The target is pyrimidine/purine nucleoside phosphorylase: MLQSNEYFSGKVKSIGFSSSSTGRASVGVMVEGEYTFSTAEPEEMTVISGALNVLLPDATDWQVYEAGSVFNVPGHSEFHLQVAEPTSYLCRYL

The starting binder is a nanobody, numbered sequentially rather than by an antibody scheme: DVQLVESGGGLVQPGGSLRLSCAASGFTSSTNVLGWFRQAPGKEREFIGAIDWDSGDTFYAISEKGRFTISRDNSKNTLYLQMNSLRPEDTAVYYCAKVWISSDGRTILVDYWGQGTLVTVSS

Co-folded model of the target and the binder:
Amino acid sequence: MLQSNEYFSGKVKSIGFSSSSTGRASVGVMVEGEYTFSTAEPEEMTVISGALNVLLPDATDWQVYEAGSVFNVPGHSEFHLQVAEPTSYLCRYL
Amino acid sequence: DVQLVESGGGLVQPGGSLRLSCAASGFTSSTNVLGWFRQAPGKEREFIGAIDWDSGDTFYAISEKGRFTISRDNSKNTLYLQMNSLRPEDTAVYYCAKVWISSDGRTILVDYWGQGTLVTVSS
């Protein structure tokens, strides 16, 4: 079943789903802005188009991830994003 | 250690309102999400909603019809649950909790539970 999700007053929208190839996952788009997300289980983020400037838990420096890049966020944590243009992503919940 | 102490429970008539409080202390991280659950007799604990302590952003269970509002007062280290238009089926023990919530809001893991406060809705 597909689940439509909306965050930050519509600035981030995603479709949640599960499949044998991804497990539980979301595909979404973030428009320009700054965002903070919490995690429960670990998450794997794949940037599909655009770029995300990311501050990971325990990091002191921001790191830019462009289309095709993958980064992991530990569970029981929080990560911060800066988005300069509409950016699409795949998130897997591990 | 995080300590969560609920108060404000009691007997209320149907259609009434009640505000629950949760005194929170012992935070060791800058990232805190606090939430409310309830457990009706013979039922499993049910998530009501949560609030990010720093940003004030709230998350509510889909089943809520907007009768309940979560807020916090940082100066008093207190989380609130405002309950309006109460019904007999709202009778439950209400729990405050420190949680981790997934980026899509679908997974909620509880770190710490409060002891609970009983709300009885009956004439």

The site lies mostly on the target's strands. It mixes aromatic residues such as Y7, F37, H76 and Y93 with the acidic E41, E43 and E78 and the basic R24. All structures here are computed, and each substitution's effect is inferred from the predicted interface rather than measured. Every round begins from the running best, initially the starting nanobody.

Following I101Y, S103I and D104M, how does the binder compare with the running best?

It is predicted to bind worse. In the starting CDR3, S103 hydrogen-bonds to target E43 and Y93, and D104 forms a salt bridge with target R24. Isoleucine and methionine side chains can do neither, which may be why the variant has no reliable pose.

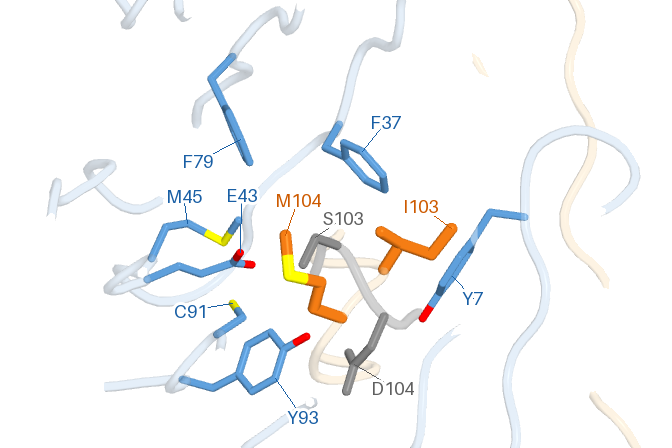
D104M and S103I overlaid on the earlier pose, with old side chains gray, new ones orange and target residues, including F37, E43 and Y93, blue. The close-ups each come from a single predicted structure, whose polar contacts are dashed; some don't hold up in repeat predictions, and the text doesn't count them.

I need a binder at least as good as the running best. Does the variant with W100Q, I101T, T107D and L109R clear that bar?

No, it is predicted to fall short. Binder W100 and L109 rest against target H76, while T107 hydrogen-bonds to target R24 and E41. The variant's placement is uncertain, but losing hydrophobic bulk and putting an aspartate near target E41 are both plausible costs.

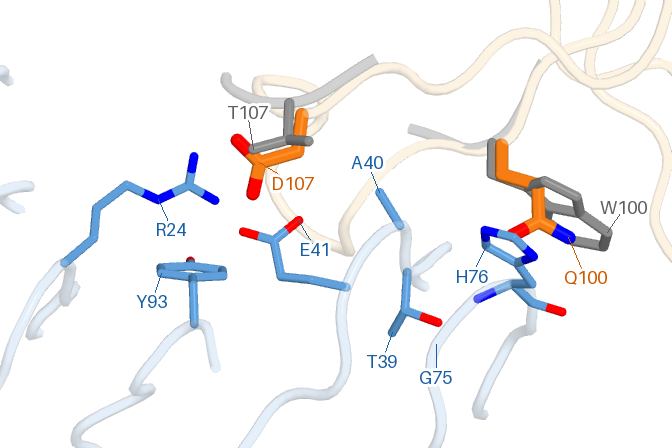
T107D and W100Q on the earlier pose, near target R24, E41 and H76.

Could W100N, I101Q and S102H weaken the interaction with the target?

Yes, weaker binding is expected, and no dependable pose emerges. Asparagine offers much less surface than tryptophan to target H76 and S77, and histidine may crowd target Y93, where the small S102 fits.

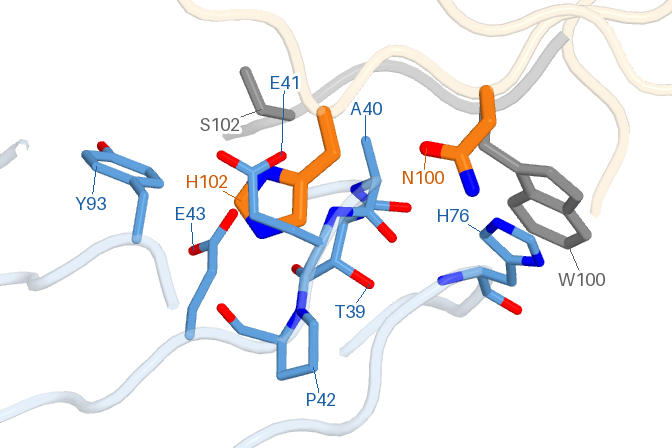
S102H and W100N on the earlier pose, beside target E41, H76 and Y93.

If we introduce D57E, S103Y and R106K, should we expect the binder to improve?

No, expect a decline. Binder D57 only grazes target F8, and lysine at 106 keeps the positive charge that sits close to target R24. Tyrosine may fit poorly in serine's place beside target E43, though the pose is too uncertain to tell.

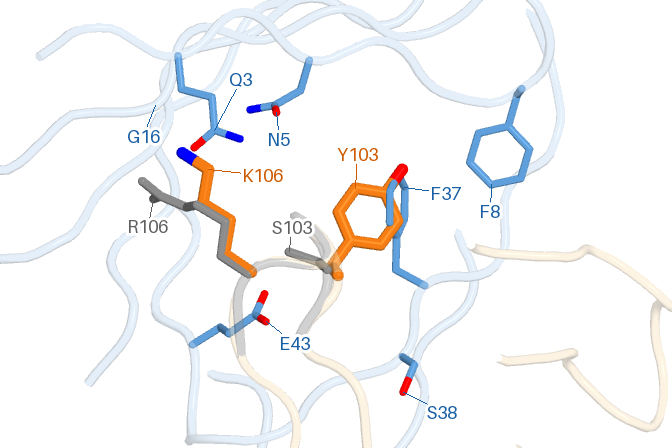
S103Y and R106K on the earlier pose, with target Q3, F37 and E43.

Following S103R, R106L and T107Y, how does binding compare with the running best?

It is predicted to be far stronger, and this variant becomes the running best. Where serine hydrogen-bonds to target E43, R103 forms a salt bridge, lies against target Y7 and F37, and adds a backbone hydrogen bond with Y7. L106 removes a positive charge from beside target R24. Y107 gives up threonine's hydrogen bonds but still covers target A40 and E41. Better charge matching is a likely explanation, although the credit belongs to the substitutions as a group.

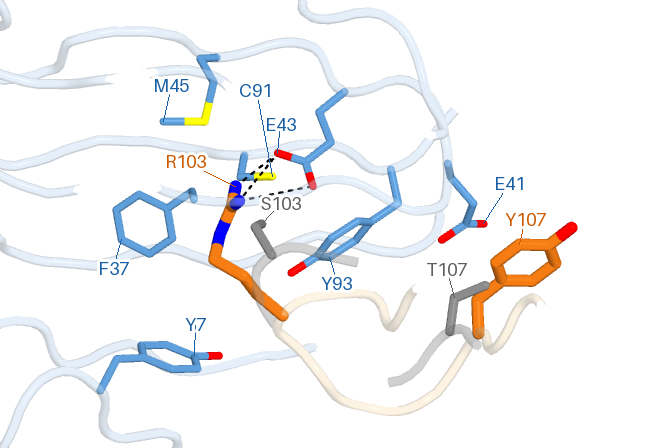
S103R and T107Y with target Y7, F37, E41 and E43.

Is the variant with T31V, W53L and G105Y at least as good as the running best?

Yes, it is predicted to surpass it, and it is carried forward. In CDR1, V31 loses threonine's side-chain hydrogen bond to target E78 but keeps the backbone one and adds packing against target S38. Unlike glycine, Y105 reaches target R24 and Y93 and hydrogen-bonds to the backbone of target F17 and A25. The added contact may explain the gain; binder position 53 has no lasting partner before or after.

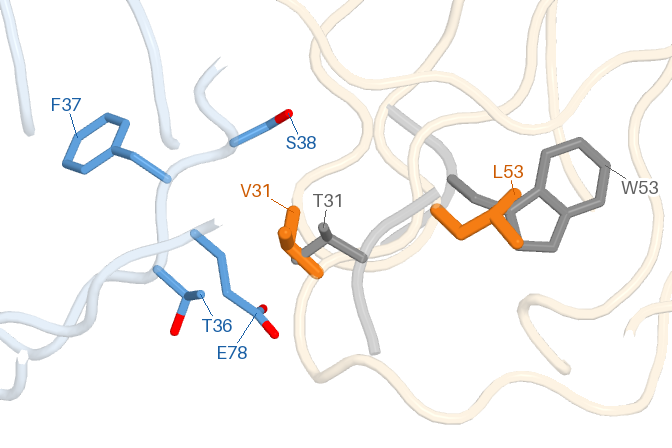
T31V and W53L, with target T36, S38 and E78.

Could F59W, W100H and L109S weaken the interaction?

Yes, the prediction is that they do. In CDR2, W59 loses phenylalanine's contact with target Y7. H100 gains a hydrogen bond to the backbone of target T39, while S109 trades packing against target A40 and H76 for a hydrogen bond to H76. These polar contacts apparently do not repay the lost hydrophobic ones.

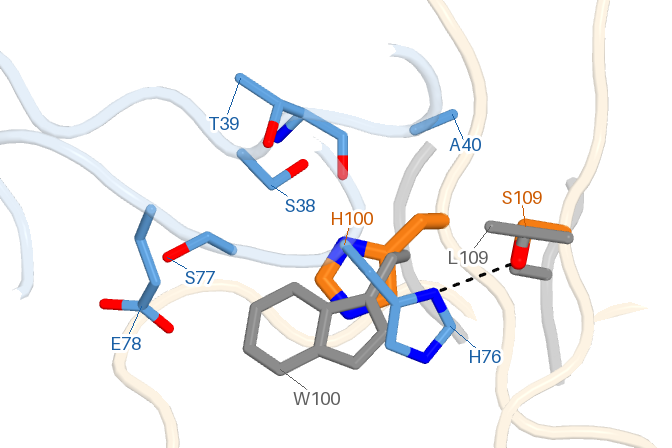
W100H and L109S near target T39, A40 and H76.

If we introduce D57L, W100S, R103Y and Y107S, should we expect an improvement?

No, expect a steep decline. The variant cannot be placed with confidence. It gives up the charge that pairs with target E43, and serines replace the rings that flank target A40, so both electrostatics and packing probably suffer.

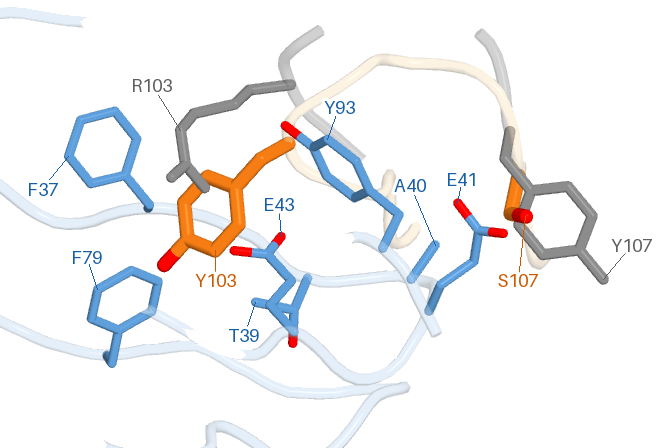
R103Y and Y107S on the earlier pose, with target F37, A40, E41 and E43.

With V31Y, S102N and Y105W, how does the binder compare with the running best?

Its predicted binding is far worse, with no trustworthy pose. Each side chain grows at an existing contact: V31 against target T36 and S38, S102 against target E41 and Y93, and Y105 against target R24. Crowding is plausible, and tryptophan also lacks tyrosine's hydrogen-bonding hydroxyl.

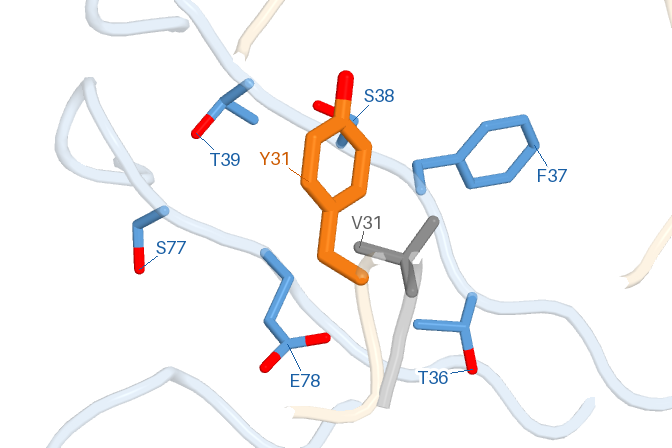
V31Y on the earlier pose, beside target T36, S38 and E78.

I need to match the running best or beat it. Do S55V, W100L, I101Q and L109F manage that?

No, the modelled binding falls far short. V55 still meets target F8, but L100 loses target S77, and Q101 loses the backbone hydrogen bond to target S38, which L100 now makes. F109 leaves target H76 and sits on A40 and E41, which binder Y107 vacates. This suggests that CDR3 rearranges into a poorer fit.

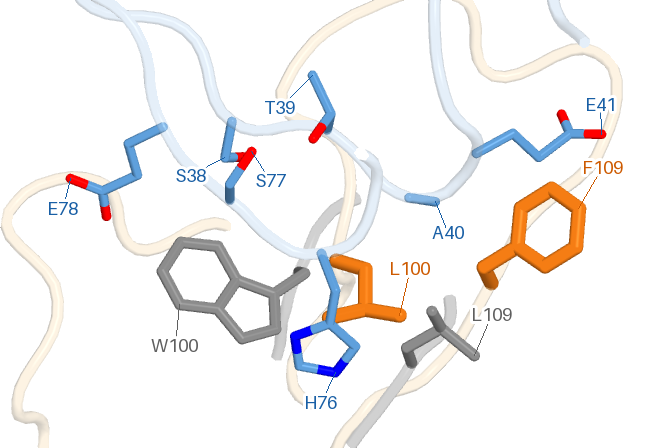
W100L and L109F with target A40, E41, H76 and S77.

Could R103K, Y105L and Y107P weaken the interaction?

Yes, a large loss is predicted, and the pose becomes uncertain. Lysine keeps the charge but lacks arginine's flat guanidinium group, which may suit target Y7, F37 and E43. The round also removes contacting tyrosines and constrains the loop with proline, so lysine cannot be singled out.

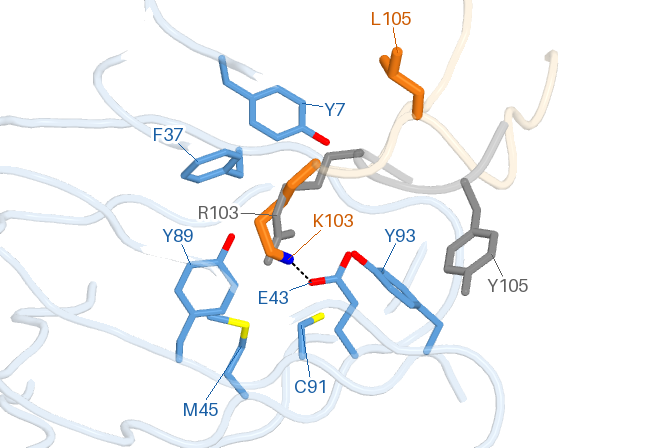
R103K and Y105L near target Y7, F37, E43 and Y93.

Should we expect S30R, V31I, V99M and R103H to improve the binder?

No, expect much weaker binding. Histidine is shorter than arginine and mostly neutral, so it probably cannot keep the salt bridge to target E43. Without a reliable pose, the effects of M99 and the larger CDR1 side chains remain unclear.

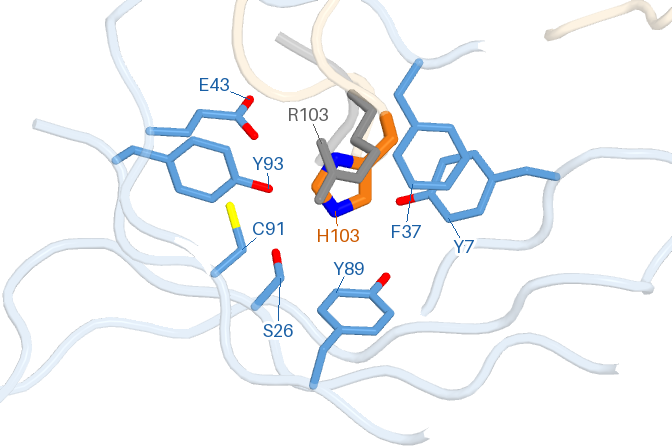
R103H among target Y7, F37 and E43.

Following S29Y, S55Y, S102M and Y105V, where does the binder stand against the running best?

It is predicted to bind far worse and finds no convincing placement. Methionine cannot reproduce the hydrogen bonding of S102 to target E41, and valine lacks the reach and hydroxyl of Y105. Either could matter, as could the new bulk near target E78 and F8.

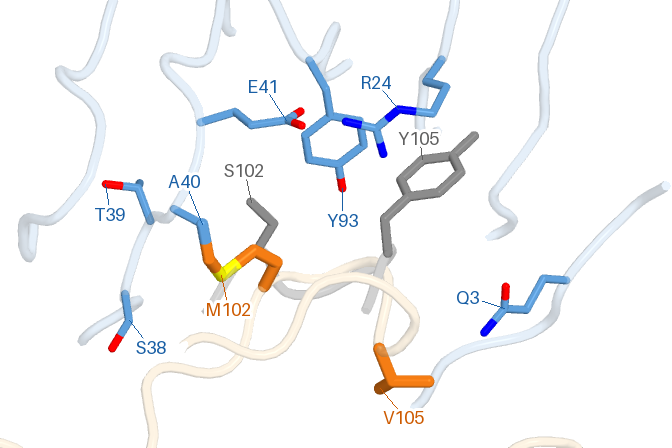
S102M and Y105V with target R24, E41 and Y93.

Does the variant with S29H, S30K, L34M and L109M clear the bar set by the running best?

Yes, it is predicted to bind better and takes over as the running best. H29 rests against target E78, which serine only brushes. K30 adds contact with target T36 and keeps the backbone hydrogen bond to E78, whose charge may also favor a nearby lysine. M109 holds target H76 but lets go of A40, and position 34 stays off the interface. Fuller CDR1 packing may account for the gain.

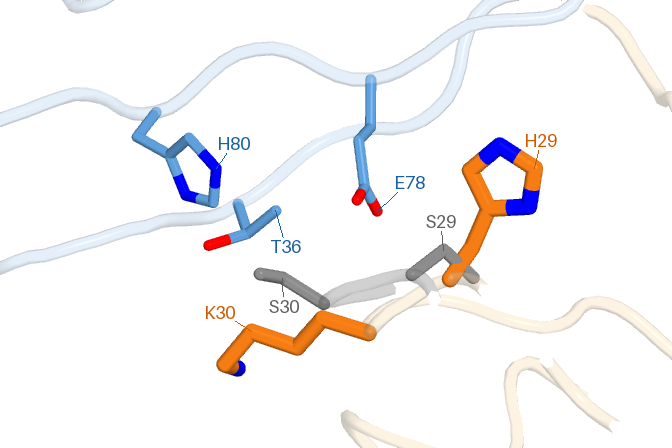
S30K and S29H beside target T36, E78 and H80.

Could V31Y, D57Q, Y105H and L106Y weaken the interaction?

Yes, severely, according to the prediction. Y31 reaches target H80 but loses S38, and binder positions 30 and 31 lose their backbone hydrogen bonds to target E78. Q57 drops the hydrogen bond to the backbone of target F8. Y105 lies against target N5 and Y7 in the running best, whereas H105 hardly reaches them. The new contact between Y106 and target R24 seems too little to compensate.

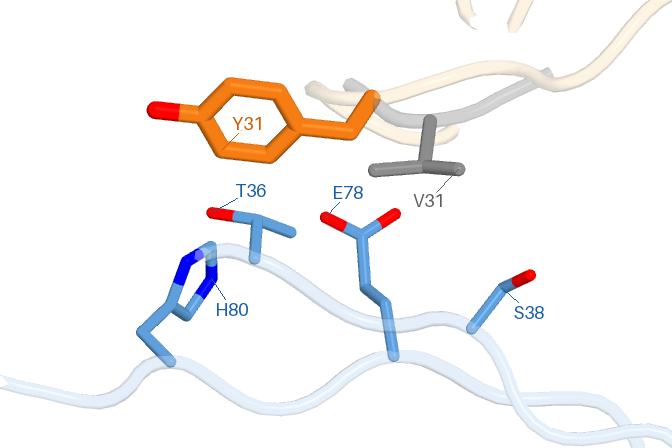
V31Y with target T36, S38, E78 and H80.

If we introduce R103H, D104S and Y105W, should the binder improve?

No, expect a large decline. R103 and D104 form salt bridges with target E43 and R24 respectively, and their replacements are largely uncharged. Losing that complementary pairing is a likely cause, although the new contacts cannot be modelled reliably.

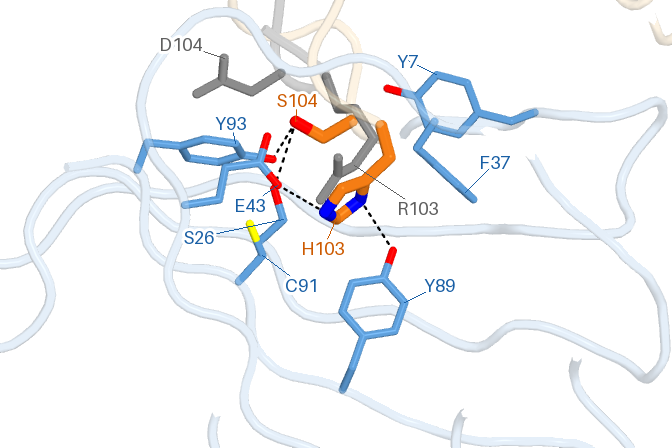
R103H and D104S near target Y7, F37, E43 and Y93.

Following H29Y, R103V and Y105Q, how does the binder compare with the running best?

It is expected to bind far worse, and its pose is unresolved. Valine has neither the length nor the charge to pair with target E43, and glutamine removes the ring lying against target N5 and Y7. Both may contribute.

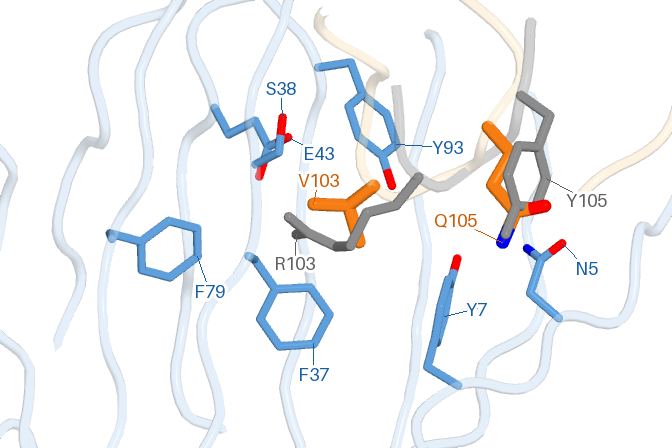
R103V and Y105Q with target N5, Y7, F37 and E43.

Which design is best overall?

It combines S103R, R106L and T107Y with T31V, W53L and G105Y, followed by S29H, S30K, L34M and L109M. Its interface is modelled with confidence, and it is predicted to bind far better than the starting nanobody.

Its sequence is: DVQLVESGGGLVQPGGSLRLSCAASGFTHKVNVMGWFRQAPGKEREFIGAIDLDSGDTFYAISEKGRFTISRDNSKNTLYLQMNSLRPEDTAVYYCAKVWISRDYLYIMVDYWGQGTLVTVSS

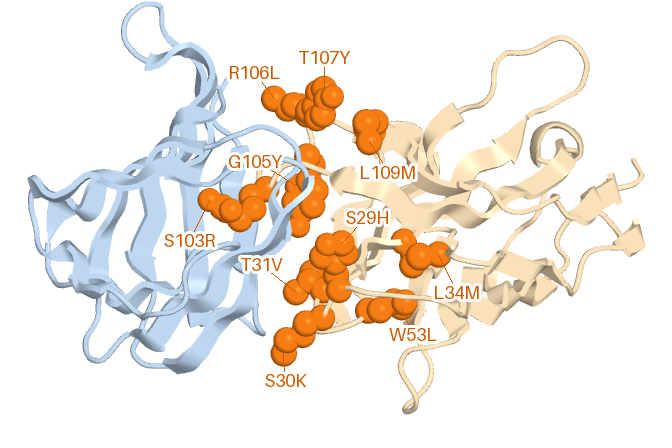
The final complex, with the target pale blue, the binder pale orange and side chains that differ from the start as orange spheres.

What does this target want from a binder?

The predictions favor a CDR3 that complements the target's charges: arginine at 103 reaching past target Y7 and F37 to E43, aspartate at 104 facing target R24, and a neutral residue at 106. Around these they favor a small serine at 102, aromatic rings in W100, Y105 and Y107, and leucine or methionine at 109 against target H76. In CDR1, H29, K30 and a compact V31 cover target T36, S38 and E78, while S55 and D57 in CDR2 meet target Y7 and F8.

The predictions disfavor replacing R103, even with lysine, shrinking W100, exchanging Y105, or enlarging positions 31 and 102. Because every round changes several residues together, these preferences are inferred from combinations, and none is established for a single substitution.